# Editing a nanobody against the toxin Doc

An arginine on a helix marks the binding site on Doc, a toxin from Micrococcales, with hydrophobic side chains and acidic groups nearby. The binder is a 120-residue nanobody. All structures and binding effects here are computed, so treat them as plausible estimates rather than measurements.

Target sequence: MTFEHLSTSDLLFLFARVEGFRPLVRDLGALESAVERPKTTFGGHSLYPTLSLAAAALMEAINQNHPLVDGNKRLSWIGVAAMYALAGHRNPVVPSDDIVSLTLSVVQHELTLEEIAGELDRLLRKPDGNG

Starting nanobody: EVQLAESGGGLVEPGGSLRLSCAASGRTFSEYNMGWGRQAPGKQRELVATIWRDGRTEYVDSVKGRFTISRDNAKNTVYLQMNSLKPEDTAVYYCNASRRDDFGPGGQSWGQGTQVTVSS

Modelled complex:
């Protein structure tokens, strides 16, 4: 699956466009680190070679690194949704409860990276099963 | 949902001070992180100061050492003490309330704004 990575500037711009205000960055290095995590290689190979794995890594890293003073969960979802949209996956309807539930499970370390990736595919690519 | 009403804006000379107040209505004021944002002419609104429920504070670099955010949970009020004001601080200042890491509509609340103008 072919997909594009987001930059730090992309994330901050998208947050501002969606939310209507520029967020207060607590730690720019933490944000830059979160943006770079999906691009990690080991032995010359991507650790996160698919859209869903790279998006899951981004979501986890933003919530773990806490780069904004407030709005980190929202930033992580905005970033993940943008990655899927750039890959051609228009989001039909994602219920707010599903977004909240997944994000809280990520923050509380209740899911493996593969489980996060699976949920992102279910919600964003074409979720057609009942939840 | 919380409703927010700002006051304290005005015209001040460079180097002067102003204190902004934001009165919040709602039973759960203590559950909110509070903040101040500002919007200068032709620019996008930006958060400049935040005070968490537990009293921790953060500021954008351009106001550190000059602005102080504080809260009084008993009075449902948040304040922004602005010292050493500069012309570039001229903006409409908005009070902000956000519930802990919320995602849905109404997760961020903004007041109507109060104008601060720093000019000779």
């Amino acid at each position: 699956m072919t997909f594009e990575h987001l930059s730090t500037s992309d994330l901050l711009f998208l947050f501002a466009r969606v939310e209507g205000f520029r967020p207060l960055v607590r730690d720019l290095g933490a944000l830059e680190s979160a943006v770079e995590r999906p691009k990690t290689t080991f032995g010359g190979h991507s650790l996160y070679p698919t859209l869903s794995l790279a998006a899951a890594a981004l979501m986890e890293a933003i919530n773990q690194n806490h780069p904004l003073v407030d709005g980190n969960k929202r930033l992580s979802w905005i970033g993940v949704a943008a990655m899927y949209a750039l890959a051609g996956h228009r989001n039909p309807v994602v219920p707010s409860d599903d977004i909240v539930s997944l994000t809280l499970s990520v923050v509380q370390h209740e899911l493996t990276l593969e489980e996060i990736a699976g949920e992102l595919d279910r919600l964003l690519r074409k979720p057609d099963g009942n939840g | 949902e919380v409703q927010l009403a700002e006051s304290g804006g005005g015209l001040v000379e460079p180097g002067g001070s102003l204190r902004l107040s934001c009165a919040a209505s709602g039973r759960t004021f203590s559950e909110y992180n509070m903040g101040w944002g500002r919007q200068a002419p032709g620019k996008q609104r930006e958060l400049v100061a935040t005070i968490w429920r537990d009293g921790r504070t953060e500021y954008v670099d351009s106001v550190k050492g000059r602005f102080t955010i504080s809260r009084d949970n008993a009075k449902n009020t948040v304040y922004l003490q602005m010292n050493s004001l500069k012309p570039e601080d001229t903006a409409v200042y908005y009070c902000n309330a956000s519930r802990r890491d919320d995602f849905g509509p109404g997760g961020q609340s903004w007041g109507q704004g109060t104008q601060v103008t720093v000019s000779s």

Numbering runs sequentially along each chain, not by an antibody scheme. At the start, the nanobody's framework lies against Doc's Phe21, Arg22 and Leu24, and its CDR2 loop covers Doc's Val69. Its CDR3 loop reaches the marking arginine, Arg74, along with Doc's Asp70, Lys73, Val100 and Thr103. Each variant edits the best design so far and is compared with it.

## Y59F

Problem: Does Y59F make the nanobody bind Doc better?

Solution: Yes, predicted binding goes up, and the edit is kept. This CDR2 residue only grazes Doc's Leu24, with or without its hydroxyl. The binder's Gln108 gains a hydrogen bond to Doc's Asp70, but nothing local explains the improvement.

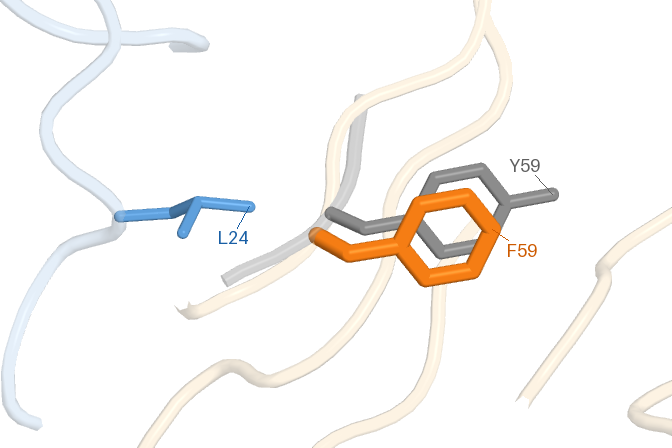
Y59F beside Doc's Leu24, with the old side chain gray, the new one orange and the target blue. Here and below, any dashes link polar atoms that lie close in one sampled model; some don't hold up in repeat predictions, and the text doesn't count them.

## G104S

Problem: Does G104S compromise recognition of Doc?

Solution: Yes, modelled recognition suffers, so Gly104 stays. This CDR3 glycine merely brushes Doc's Arg74 and Val100, whereas serine hydrogen-bonds to Doc's Ser96 and, through its backbone, Arg74. However, the nanobody shifts and loses contacts with Doc's Ala16, Leu24 and Val69, which may outweigh the new bonds.

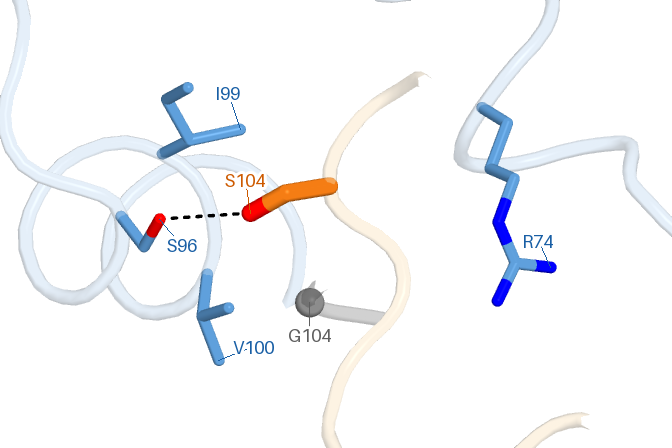
G104S with Doc's Arg74, Ser96, Ile99 and Val100.

## G104P

Problem: Should I expect G104P to boost binding?

Solution: No, expect a decline, and the edit is dropped. Proline adds packing against Doc's Ser96 and Ile99, but the pose moves again. Framework contacts with Doc's Ala16 and Arg22 disappear, suggesting another local gain paid for elsewhere.

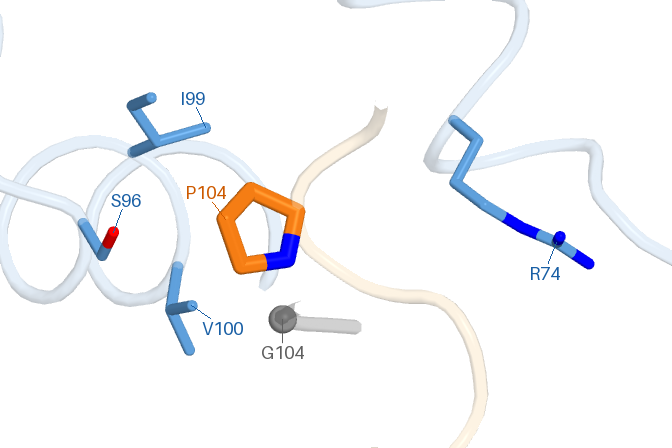
G104P with Doc's Arg74, Ser96, Ile99 and Val100.

## G104W

Problem: Should G104W be considered a gain-of-binding variant?

Solution: No, its predicted effect is neutral, and glycine remains. Tryptophan rests against Doc's Ser96 and Val100 with no contacts lost elsewhere. There seems to be room for bulk here, but little reward.

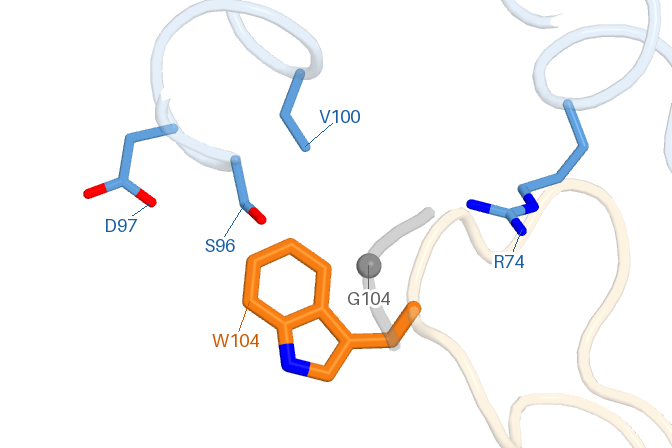
G104W with Doc's Arg74, Ser96, Asp97 and Val100.

## F59V and R100Y

Problem: What is the verdict on F59V with R100Y: tighter, looser or the same?

Solution: Far looser, by prediction, and neither edit is kept. Beforehand, the binder's Phe59 grazes Doc's Leu24, and the backbone of its CDR3 Arg100 hydrogen-bonds to Doc's Lys73. The variant cannot be placed reliably, and neither edit can be blamed alone.

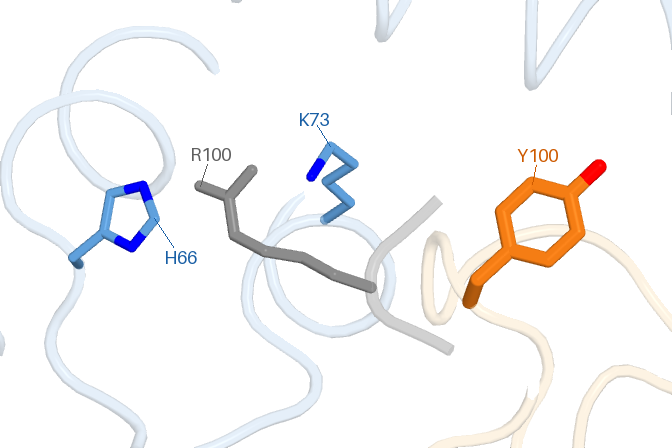
R100Y with Doc's His66 and Lys73.

## S98L and F103Y

Problem: Do S98L and F103Y together improve binding?

Solution: No, computed binding is far worse, and both are discarded. In CDR3, Ser98 hydrogen-bonds to Doc's Asp70, while Phe103 sits against Doc's Lys73, Arg74, Ile99, Val100 and Thr103. Leucine removes a bonding hydroxyl, and tyrosine brings one to a largely nonpolar patch. Either could hurt, but no trustworthy structure emerges to show which.

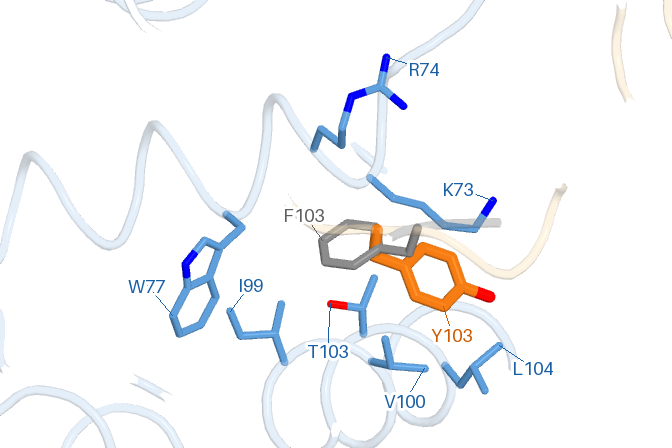
F103Y with Doc's Lys73, Arg74, Ile99, Val100 and Thr103.

## F103M

Problem: Does F103M compromise recognition of Doc?

Solution: No, predicted recognition is about the same, and Phe103 stays. Methionine keeps the packing against Doc's Lys73, Ile99, Val100 and Thr103, though contacts with Doc's Arg74 go. The patch apparently does not require an aromatic ring.

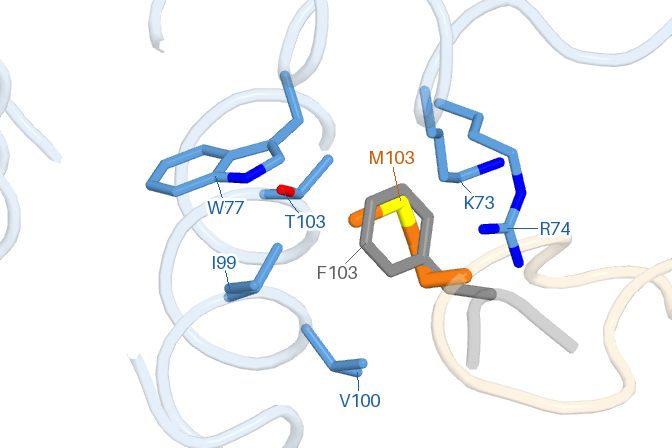
F103M with Doc's Lys73, Arg74, Ile99, Val100 and Thr103.

## F59L

Problem: Should I expect F59L to boost binding?

Solution: No, expect a decline, so Phe59 stays. Leucine skims Doc's Leu24 just as phenylalanine does. Elsewhere, the binder's Glu46 stops packing against Doc's Arg22, and the binder's Gln108 loses its bond to Doc's Asp70, so the effect may be indirect.

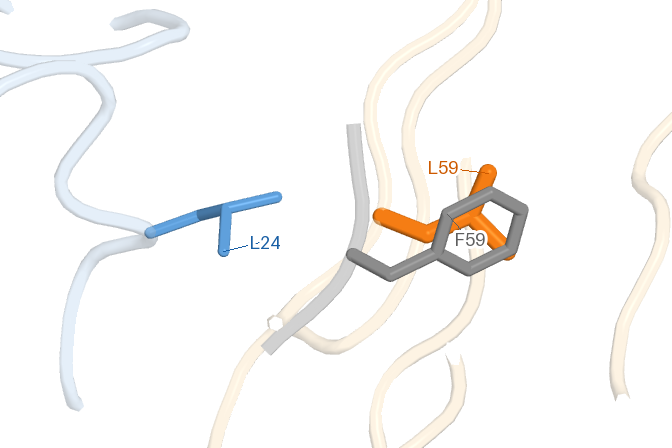
F59L beside Doc's Leu24.

## F103P

Problem: Should F103P be considered a gain-of-binding variant?

Solution: Yes, it is predicted to gain binding and is carried forward. Proline retains the packing against Doc's Lys73, Ile99, Val100 and Thr103 and the backbone hydrogen bond to Arg74. The binder's Asp101 gains packing against Doc's Lys73, while the binder's Gln108 lets go of Doc's Asp70. Proline's ring restricts the backbone and may hold CDR3 in a suitable shape.

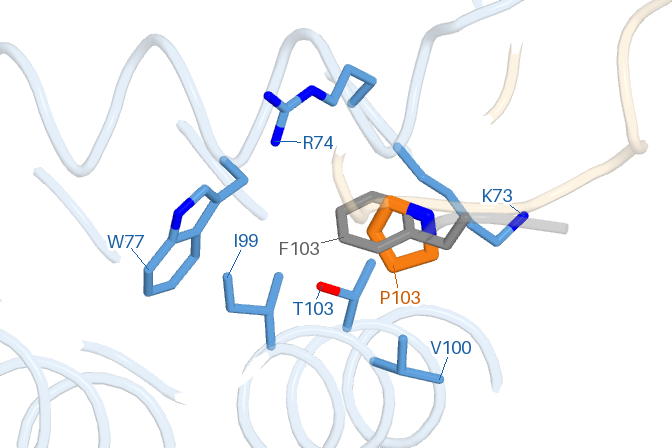
F103P with Doc's Lys73, Arg74, Ile99, Val100 and Thr103.

## P103S and Q108L

Problem: Is binding tighter, looser or the same with P103S and Q108L?

Solution: Much looser in the prediction, so both are dropped. The binder's Pro103 covers the patch around Doc's Ile99, and its Gln108 leans on Doc's Phe21. Serine gives up proline's rigidity and nonpolar surface, a plausible cost, but the variant has no dependable pose and the two edits cannot be separated.

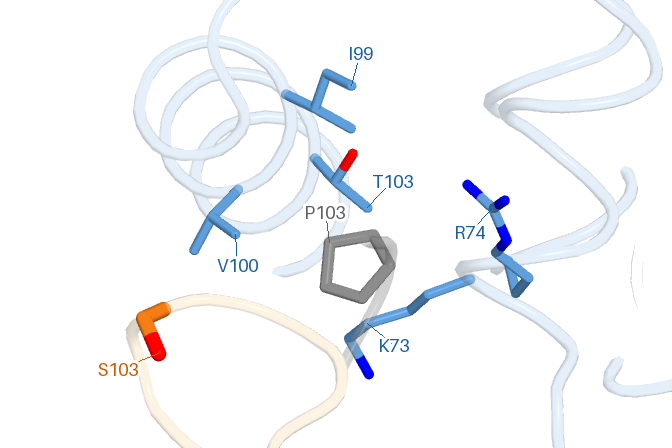
P103S, overlaid on the earlier pose, with Doc's Lys73, Arg74, Ile99, Val100 and Thr103.

## E58Y

Problem: Does E58Y make the nanobody bind Doc better?

Solution: No, predicted binding falls sharply, and Glu58 stays. This CDR2 glutamate lies against Doc's Val69. The bulky ring or the lost charge could be responsible, but without a reliable placement the cause remains open.

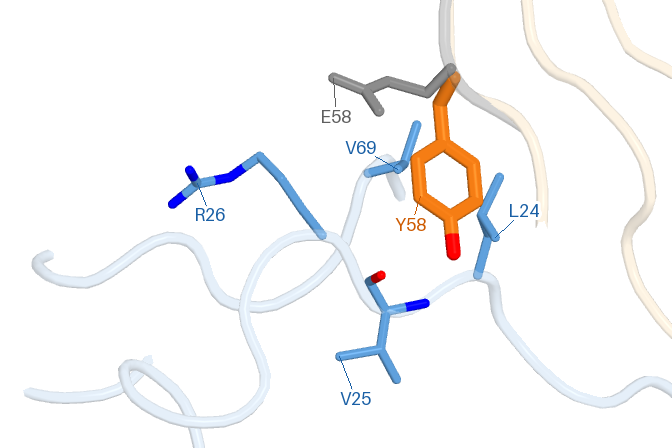
E58Y, overlaid on the earlier pose, with Doc's Leu24, Val25, Arg26 and Val69.

## P105D

Problem: Does P105D compromise recognition of Doc?

Solution: Yes, modelled recognition is severely compromised, and the edit is rejected. Pro105 in CDR3 packs against Doc's Arg74. Aspartate could in principle pair with that arginine, yet it only brushes Doc's Ser96, and the binder's Pro103 loses its packing against Doc's Ile99. A nearby opposite charge does not guarantee a salt bridge.

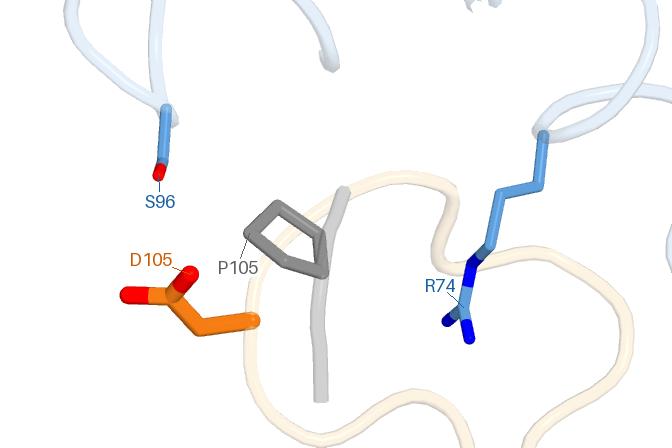
P105D with Doc's Arg74 and Ser96.

## P105F

Problem: Should I expect P105F to boost binding?

Solution: No, expect a decline, so Pro105 stays. Phenylalanine reaches beyond Doc's Arg74 to its Lys73, Ile99 and Thr103. Meanwhile, the binder's Asp101 loses its salt bridge with Doc's Lys73, and the binder's Pro103 comes away from Doc's Ile99. The large ring seems to compete with its own neighbours.

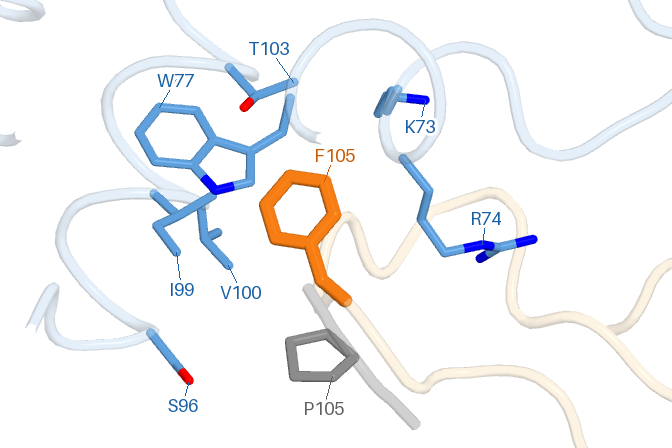
P105F with Doc's Lys73, Arg74, Ile99 and Thr103.

## W52L

Problem: Should W52L be considered a gain-of-binding variant?

Solution: Yes, it gains predicted binding and is kept. In CDR2, tryptophan packs against Doc's Val69 and hydrogen-bonds to its backbone, whereas leucine hardly reaches it. The binder's Asp101 now meets Doc's Gly71 and bonds to the backbone of Doc's Lys73, despite nearing the like-charged Asp70. The smaller side chain may let CDR3 settle more closely.

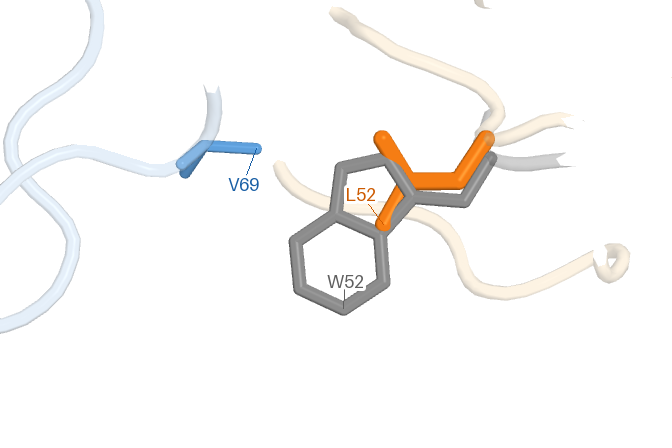
W52L beside Doc's Val69.

## S98D

Problem: What is the verdict on S98D: tighter, looser or the same?

Solution: Looser, as computed, so Ser98 stays. Its hydrogen bond to Doc's Asp70 gives way to a close, probably repulsive meeting of two negative charges. Aspartate does form a salt bridge with Doc's Arg74, but the binder's Pro103 and Pro105 lose contacts with that arginine.

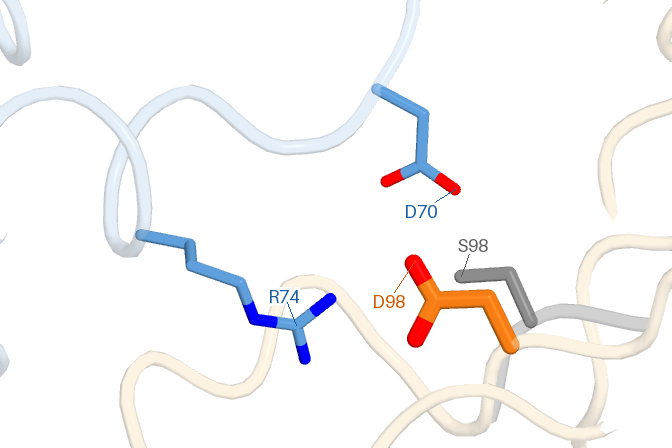
S98D with Doc's Asp70 and Arg74.

## G104S and P105A

Problem: Do G104S and P105A together improve binding?

Solution: Yes, predicted binding goes up, and both are kept. Where glycine grazes Doc's Arg74, serine bonds to it through the backbone and packs against Doc's Ser96 and Ile99. Alanine largely gives up proline's contact with that arginine. The binder's Asp101 trades its salt bridge with Doc's Lys73 for a bond to the backbone of Doc's Arg74. Serine alone fares worse in an earlier design, so context seems to matter, though binder positions 52 and 103 now differ as well as 105.

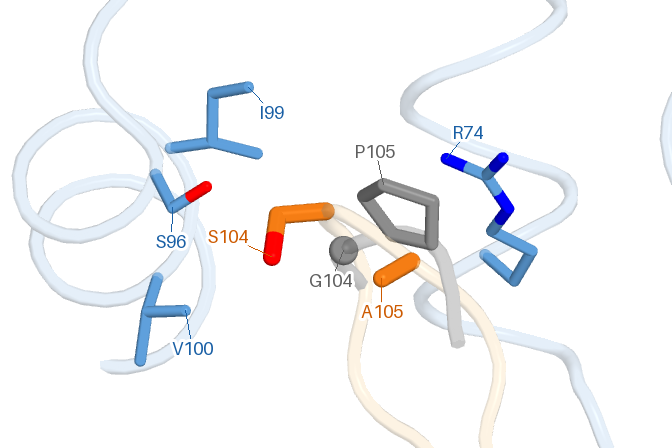
G104S and P105A with Doc's Arg74, Ser96, Ile99 and Val100.

## G106P

Problem: Does G106P compromise recognition of Doc?

Solution: No, modelled recognition is essentially unaffected, and Gly106 stays. This CDR3 glycine skims Doc's Glu19 and Arg74. Proline packs against that glutamate, but the binder's Ser104 loses its backbone bond to the arginine, and the changes may cancel.

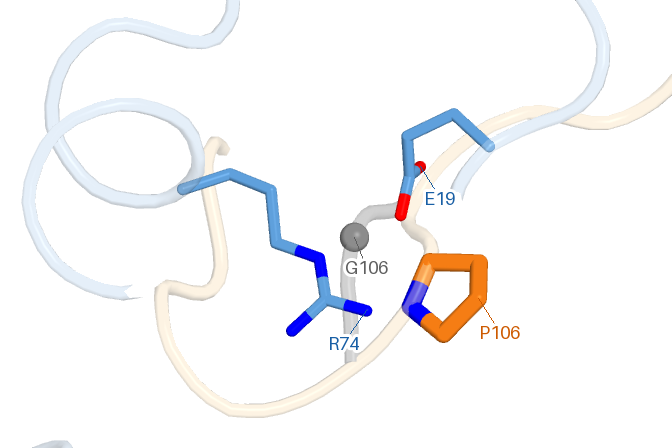
G106P with Doc's Glu19 and Arg74.

## The final design

The best design overall carries W52L, Y59F, F103P, G104S and P105A. It is predicted to bind far better than the start, with a confidently modelled interface.

Final sequence: EVQLAESGGGLVEPGGSLRLSCAASGRTFSEYNMGWGRQAPGKQRELVATILRDGRTEFVDSVKGRFTISRDNAKNTVYLQMNSLKPEDTAVYYCNASRRDDPSAGGQSWGQGTQVTVSS

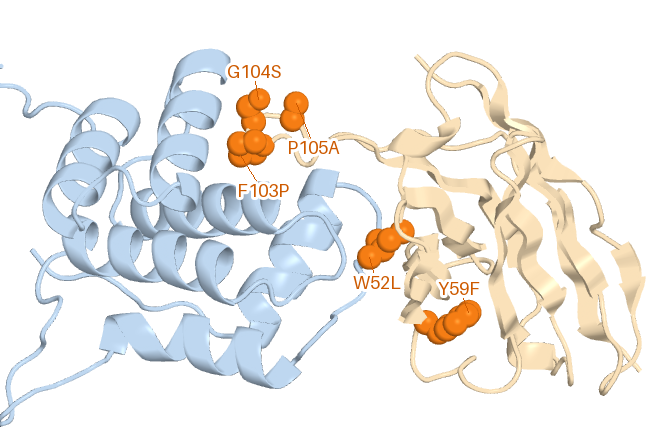
The final complex, with Doc pale blue, the nanobody pale orange and the edited side chains as orange spheres.

## What Doc wants from a binder

The predictions favor a CDR3 fitted closely around Doc's Arg74. Binder position 103 suits a nonpolar residue, proline best among those tried, against Doc's Lys73, Ile99, Val100 and Thr103. The binder's Ser104, alongside Ala105, adds a backbone bond to Doc's Arg74. The binder's Asp101 hydrogen-bonds to Doc's backbone from Gly71 to Arg74, while the neutral, polar Ser98 and Asn33 of the binder partner Doc's Asp70.

In CDR2, the favored residues are Thr50 and Glu58 against Doc's Val69, with leucine at 52 and phenylalanine at 59. The binder's Arg45, Leu47, Val60, Gln108 and Trp110 supply packing and backbone bonds around Doc's Phe21, Arg22 and Leu24, though none is tested alone.

The predictions disfavor aspartate at binder positions 98 and 105, phenylalanine at 105, tyrosine at 58 and leucine at 59. More broadly, they argue against new local contacts that displace established ones elsewhere.